# Shaping a minibinder for a Nostocales t-SNARE domain protein

The target is the t-SNARE coiled-coil homology domain-containing protein from Nostocales, possibly just one domain of it.

Target sequence: MAITIISLSALSSELTPSVYAQPTRTDTLKSNLNNSVDFLNRGRDRFQRGDYKGAVEDFNQAIVLNPNDANAYYHRGLLLHKLGDNLNAVLNFDRALQLNPRYADAYFRRAGARYNIGDRPGTIQDLQLAAKFFQSQGNTKGYQQAQNLIKRLSTW

Starting binder sequence: MTEEEFQRARAIFLRRRRRYHAQMKAAAAAGHPFSIFSPKPPNEEVIRIMRRFDRIHDAFQRVKRRYLEERRRAA

The predicted pose of the binder on its target:
């Protein structure tokens, strides 16, 4: 079935939606995607300023409006990791990686969250994948950071 | 192994992981942080806790791998 912002007015016994009032499916999707980016950007700004509750609300809304945006899940994962909720951080990085399997930063940050919950093999695997994709994407700094962490883990 | 046996092993592992996470949070609160991104390595007590949990994690991963392989062969 087409994705329509209907109407599906919660008042099922009253009325079907007015055809005159409904935007096209394409127009609605485009508007939601634009609004999603706005929420994502405001959430990132709020996170930077330490407004973590506001940042969570904005990331949640960005995901509601565009559930296929790997960046929104990534930033919500960063916030959760910052707050010490490592299990939910991993789940959010997992979703970002399902949507974008070449997302080097998401592998890199998931390694940090996995480390905190005691998943050492997963930490090493994610750092190796981060290094691989940083290198193939020309991010020499990210590559070096990931390789340095792999080396540190081998000593402890 | 049966589905029930695997779910029991998983439940035990998840409880041990929660305990590990609580131990790491307590260490951080006592001034011994353990972030991979920290410039300082973890202290000896934190490392011992990490190594003990590495063994618990590895043991469960072996159980999980065997269970999933058996299900795949049976399908």
């Amino acid at each position: 079935m087409a994705i329509t912002i209907i109407s599906l007015s919660a008042l099922s016994s009253e009325l079907t939606p007015s055809v005159y009032a409904q935007p096209t499916r394409t127009d609605t999707l485009k508007s939601n995607l634009n609004n999603s980016v706005d929420f994502l950007n405001r959430g990132r700004d709020r996170f930077q300023r330490g407004d973590y509750k506001g940042a969570v609300e904005d990331f949640n809304q960005a995901i509601v409006l565009n559930p296929n945006d790997a960046n929104a899940y990534y930033h919500r994962g960063l916030l959760l990791h910052k707050l010490g909720d490592n299990l939910n951080a991993v789940l959010n990085f997992d979703r970002a990686l399902q949507l974008n399997p070449r997302y080097a930063d998401a592998y890199f940050r998931r390694a940090g969250a996995r480390y905190n919950i005691g998943d050492r093999p997963g930490t090493i695997q994610d750092l190796q994948l981060a290094a691989k994709f940083f290198q193939s994407q020309g991010n020499t700094k990210g590559y070096q950071q990931a390789q340095n962490l792999i080396k540190r883990l081998s000593t402890w | 192994m049966t589905e029930e046996e695997f779910q029991r092993a998983r439940a035990i592992f998840l409880r041990r992981r929660r305990r590990y996470h609580a131990q790491m949070k307590a260490a951080a609160a006592a001034g011994h942080p353990f972030s991979i991104f920290s410039p300082k390595p973890p202290n000896e007590e934190v490392i011992r806790i990490m190594r003990r949990f590495d063994r618990i994690h590895d043991a469960f991963q072996r159980v999980k791998r065997r269970y999933l392989e058996e299900r795949r062969r049976a399908a």

All structures and outcomes here are computed predictions, unconfirmed by experiment.

## Aromatic side chains in the helices and loop

Trial 1. The binder's Y20, in helix 1, rests against target I117 and G118, and its F53, in helix 2, also meets G118. What does Y20A+F53E do?

Prediction: The pair is highly damaging, so the starting design remains the parent sequence, the best design so far. A20 has no lasting contact and E53 only grazes target G118. Binder R17 gains a salt bridge to target D119, which apparently cannot make up for two lost rings.

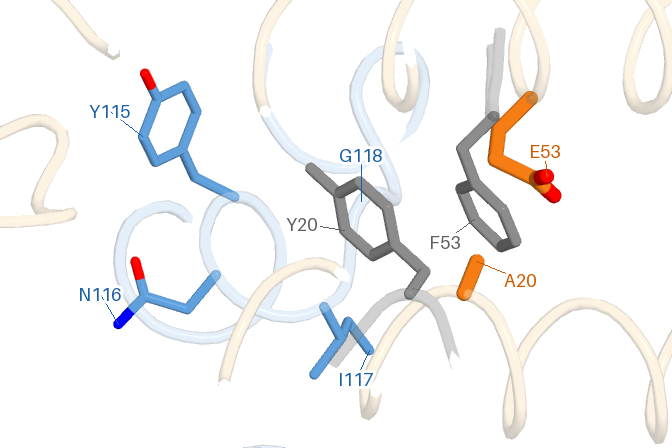
Y20A+F53E near target I117 and G118, with old side chains gray, new ones orange and target residues blue. In every panel, a dashed line is a polar contact in that particular model; the text counts only contacts that most of the models share.

Trial 2. How does Y20V+F53I fare, with branched hydrophobic side chains replacing the same rings over target I117 and G118?

Prediction: Predicted affinity is much lower, and the binder cannot be placed reliably. Hydrophobic character alone seems insufficient at one or both positions.

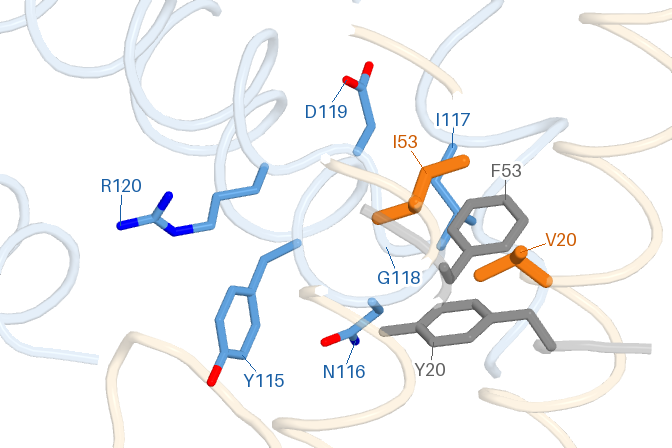
Y20V+F53I beside the target stretch from Y115 to R120.

Trial 3. In the binder's loop, F34 lies against target Y115 and N116, F37 against target F108, G112 and L149, and the S38 backbone hydrogen-bonds to target R152. What follows from F34L+F37Q+S38W?

Prediction: This set is severely damaging and leaves the binding geometry uncertain. Polar glutamine may suit the hydrophobic site of F37 poorly, though either other replacement could contribute.

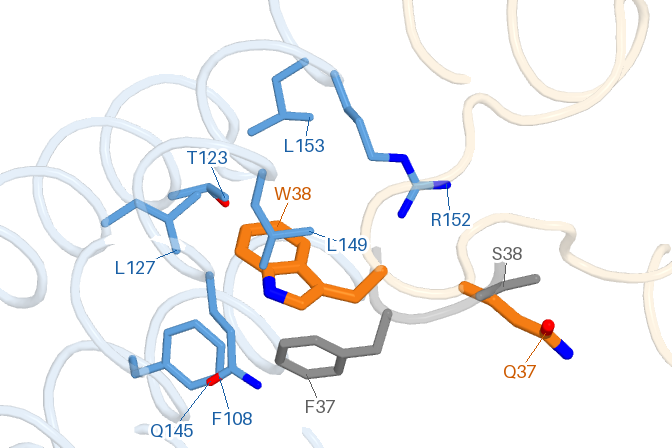
F37Q+S38W, laid onto the parent sequence's pose, near target F108, L149 and R152.

## Helix 2 and the target's R120

Trial 4. Binder D54 forms a salt bridge with target R120, while binder R18 has no stable contact. What is the effect of R18E+D54E?

Prediction: The pair is advantageous and enters the parent sequence. E54 keeps the salt bridge and also reaches target G118. Binder R17, F53 and H57 gain contacts with target L87, I117 and G118, respectively. Glutamate's extra methylene may supply useful reach, but this trial cannot separate it from R18E.

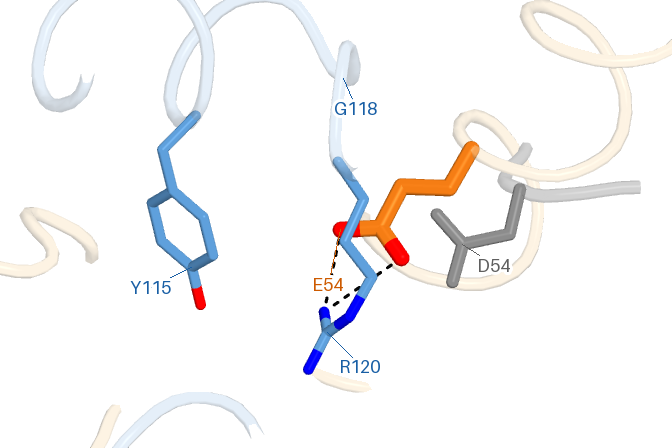
D54E with target Y115, G118 and R120.

Trial 5. Binder M50 leans on target Y115, binder E54 meets target G118 and R120, and binder L68 has no regular partner. What happens with M50R+E54D+L68E?

Prediction: Predicted affinity is far lower, with no dependable model of the complex. A charge in place of methionine and a shorter acid are both plausible causes.

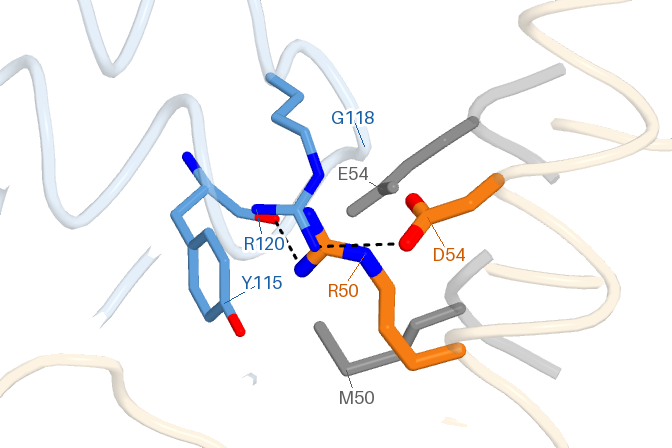
M50R+E54D near target Y115, G118 and R120.

## The surface around the target's Y115 and G118

Trial 6. Binder I36 sits against target Y115, L149 and L153, its backbone bonded to target R152. Binder I47 lacks a steady contact, and binder D58 touches target P121. How does I36L+I47M+D58N compare?

Prediction: The set is tolerated, with little net change, and is not carried forward. L36 adds target G112, M47 reaches target W156, and N58 stays on target P121. Extra contacts need not mean higher predicted affinity.

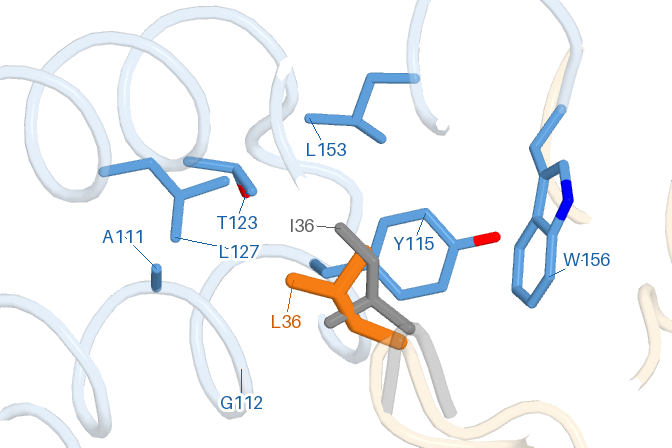
I36L among target G112, Y115, L127 and L153.

Trial 7. Binder F53 covers target I117 and G118, next to the salt bridge from binder E54 to target R120. What does F53L+E54D bring?

Prediction: It is strongly damaging, and no trustworthy arrangement emerges. Shrinking two neighbors together may leave helix 2 with too little hold on this target loop.

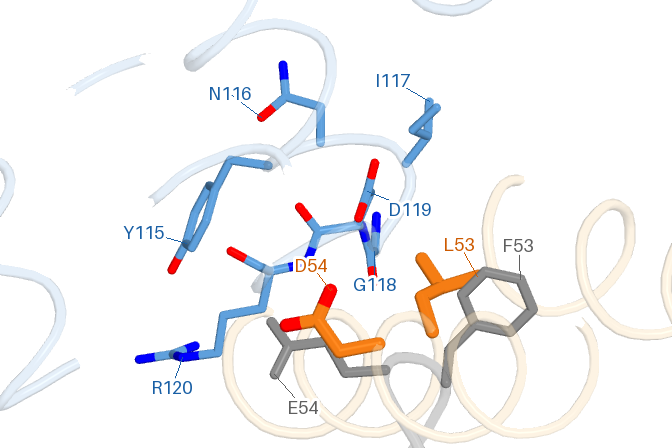
F53L+E54D, laid onto the parent sequence's pose, by target I117, G118 and R120.

Trial 8. The binder's F34 touches target N116, its M50 touches target Y115, and its E54 pairs with target R120. Where does F34V+M50I+E54Q lead?

Prediction: Predicted affinity is much lower, and the binder's placement is unclear. Glutamine cannot form a salt bridge, a possible cause that is entangled with the two new beta-branched side chains.

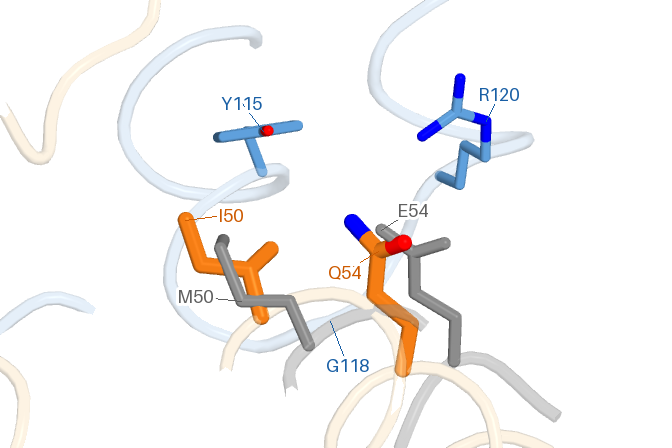
M50I+E54Q with target Y115, G118 and R120.

Trial 9. Binder H57 lies on target G118 and D119, a helical turn from where binder E54 meets target G118 and R120. What about E54D+H57Y?

Prediction: The combination is damaging. Y57 hydrogen-bonds to target D119 and touches P121, while D54 keeps the salt bridge. Neither now rests on target G118, which may explain the loss.

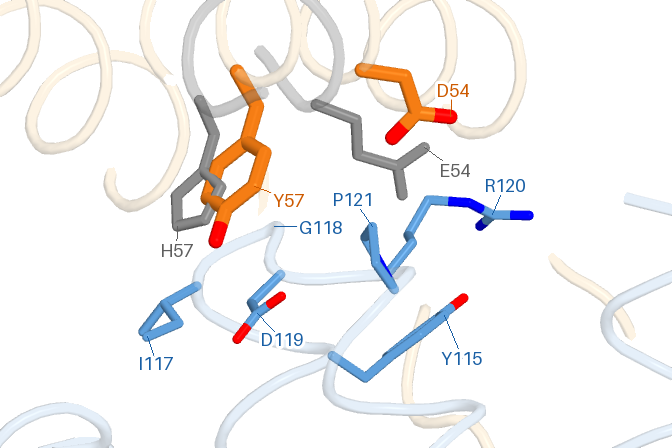
E54D+H57Y along target G118, D119, R120 and P121.

Trial 10. Binder I36 and M50 both contact target Y115, with I36 also on target L149 and L153. How does I36L+M50V turn out?

Prediction: Predicted affinity is far lower. L36 contacts a broader patch but loses the backbone bond to target R152, and V50 meets target W156 instead of Y115. Valine may be too short to do methionine's job.

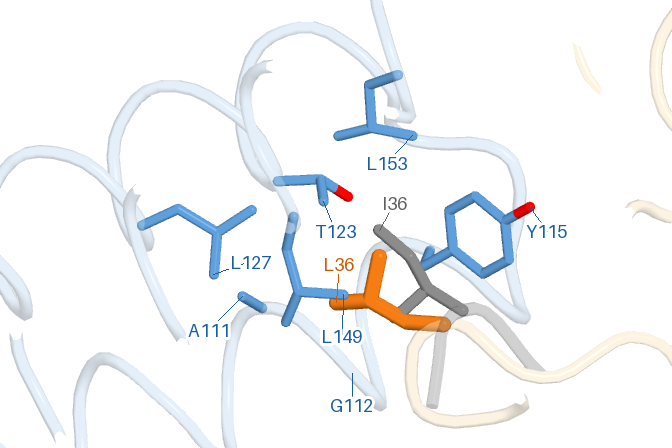
I36L amid target A111, Y115, T123, L127 and L149.

Trial 11. What does I36L do alone, replacing the isoleucine that lies on target Y115, L149 and L153?

Prediction: It is advantageous and joins the parent sequence. L36 keeps those contacts and the backbone bond to target R152, and adds target A111, G112 and L127. The backbones of binder F34 and P39 gain hydrogen bonds to target Y115 and R152, respectively, although some packing elsewhere is lost. Leucine branches farther from the backbone and probably fits this pocket better. By comparison, M50V appears responsible for the loss in trial 10, and I47M+D58N seems to have offset the gain in trial 6.

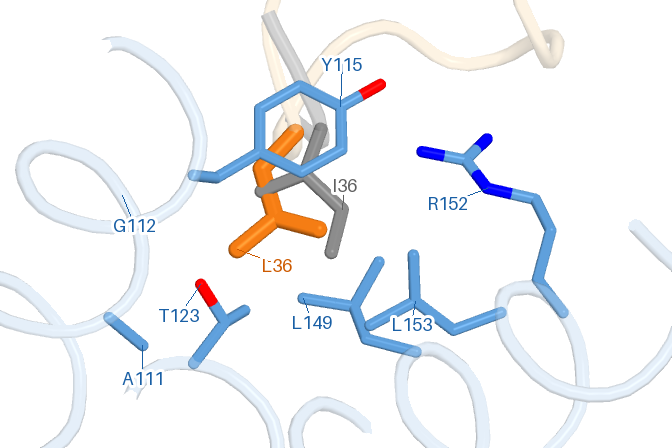
I36L with target A111, G112, Y115, L149, R152 and L153.

## Charges near the target's arginines

Trial 12. Binder E54 touches target G118 and forms a salt bridge with target R120. What does E54D do by itself?

Prediction: Predicted affinity is lower. D54 still touches target R120 but loses both the salt bridge and the G118 contact. The charge is unchanged, so length is the likely issue.

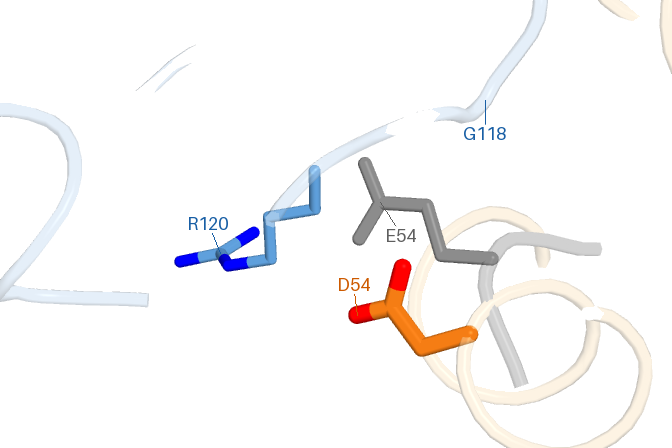
E54D beside target G118 and R120.

Trial 13. K40, in the binder's loop, only brushes target R152. Does the charge reversal K40E matter?

Prediction: It is tolerated, with essentially no change, and is not adopted. E40 also just brushes target R152, probably too loosely for opposite charges to help.

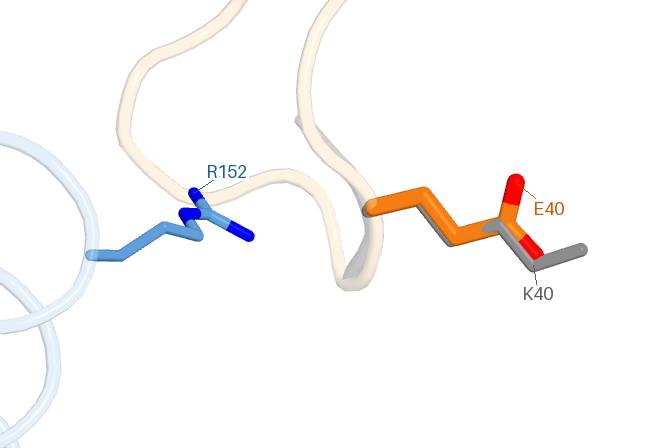
K40E next to target R152.

## Contacts around the target's I117 and W156

Trial 14. Binder F13 has no consistent contact, while binder F53 meets target G118 and binder H57 meets target G118 and D119. What comes of F13Y+F53L+H57Y?

Prediction: Predicted affinity is higher, and all three pass into the parent sequence. L53 and Y57 both cover target I117 and G118, Y57 hydrogen-bonds to target D119, and Y13 grazes target I117. Binder H21 gains a bond to the backbone of target N116. A closer fit around this target segment is plausible, though no single replacement can take the credit. F53L and H57Y appeared earlier only alongside E54D, which may have masked their value.

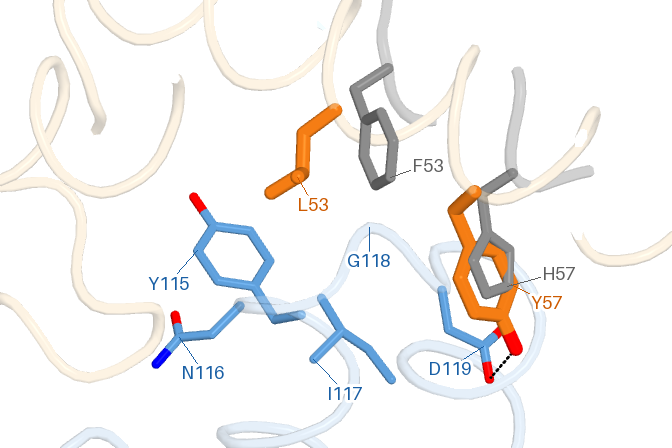
F53L+H57Y against target I117, G118 and D119.

Trial 15. Binder I47 now rests on target W156. How does an aromatic ring, I47Y, fare there?

Prediction: The replacement is damaging. Y47 still meets target W156, and binder P41 moves from target R152 to W156. Binder H21 and F34 lose their hydrogen bonds to target N116 and Y115, suggesting that the added bulk shifts the binder.

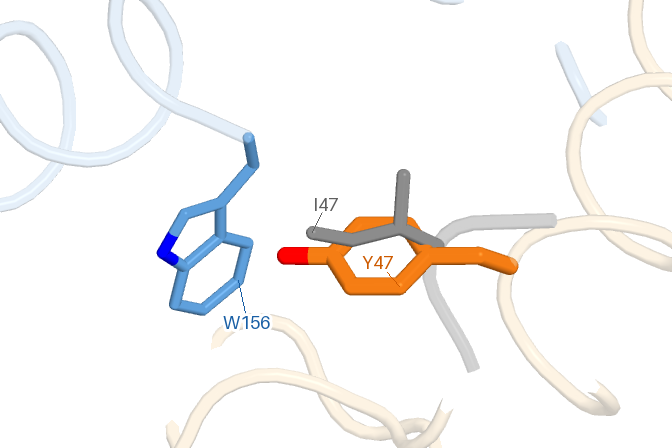
I47Y beside target W156.

Trial 16. With L53 and Y57 as its neighbors, binder E54 still engages target G118 and R120. What does E54D do in this setting?

Prediction: It is severely damaging. D54 retains the salt bridge but no longer packs against either residue, and the hydrogen bonds from binder H21 and F34 disappear. Holding the arginine with a shorter acid may pull the binder out of position.

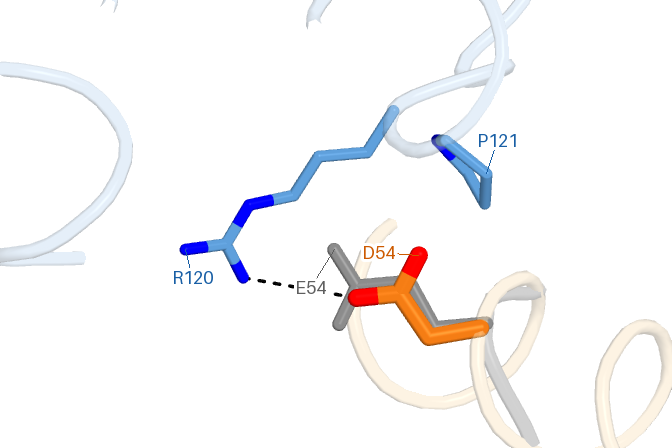
E54D near target R120 and P121, with the old binder laid onto the new pose.

Trial 17. Binder P39 hydrogen-bonds to target R152 through its backbone. What is the result of P39H?

Prediction: Histidine is tolerated, with predicted affinity about level, and the parent sequence keeps proline. H39 makes the same bond, presumably because it needs no particular side chain.

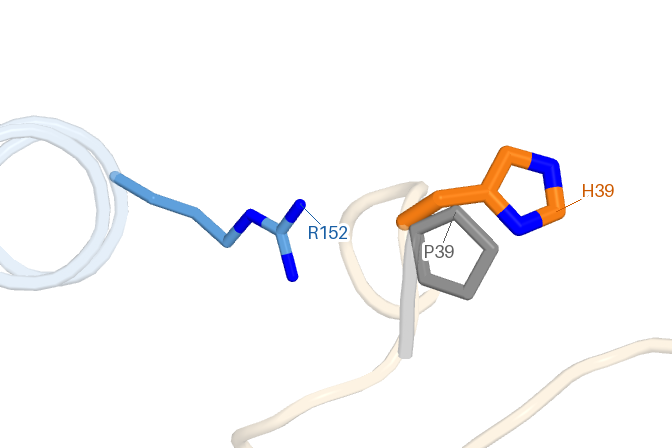
P39H with target R152.

Trial 18. Binder M24, in helix 1, makes only glancing contact with target N116. What does M24Y do?

Prediction: Predicted affinity is much lower. Y24 finds no stable partner, and binder H21 and F34 lose their bonds to target N116 and Y115. The ring may disturb its surroundings, but the contacts do not fully explain so large a loss.

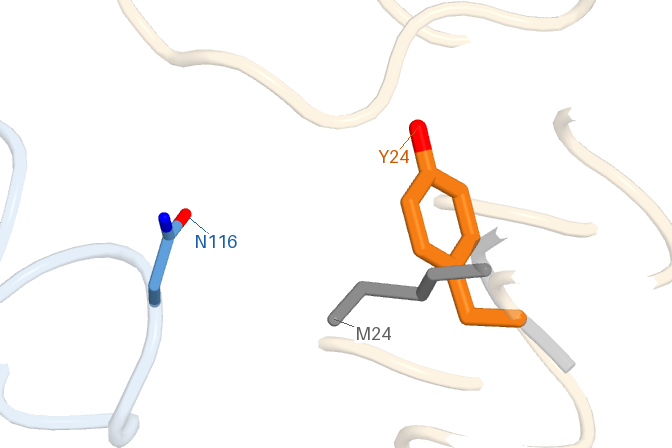
M24Y near target N116.

## The whole interface

The best design comes from trial 14. It carries F13Y+R18E+I36L+F53L+D54E+H57Y, and its predicted affinity is far higher than that of the starting design, with a confidently modelled interface.

Final binder sequence: MTEEEFQRARAIYLRRRERYHAQMKAAAAAGHPFSLFSPKPPNEEVIRIMRRLERIYDAFQRVKRRYLEERRRAA

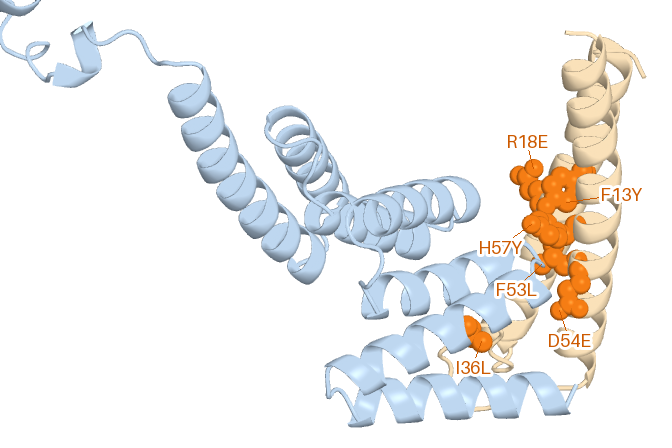
The whole final complex, with the target pale blue, the binder pale orange and side chains that differ from the start as orange spheres.

The predictions favor a binder loop that fills the target's hydrophobic patch, with leucine at 36 among target A111, G112, Y115, L127, L149 and L153. Beside it, binder F37 covers target F108 and L149, though it was never varied alone. The loop holds target R152 mainly through its backbone, and the replacements tried at 39 and 40 make little difference.

On binder helix 2, they favor methionine at 50 against target Y115 and W156, and glutamate at 54, long enough to touch target G118 while pairing with R120. Leucine at 53 and tyrosine at 57, supported only as a set with Y13, cover target I117 through D119.

The predictions argue against aspartate at binder position 54, valine at 50, and tyrosine at 24 or 47. They also disfavor removing the rings at 20 and 53 together, and the combined loop replacement F34L+F37Q+S38W.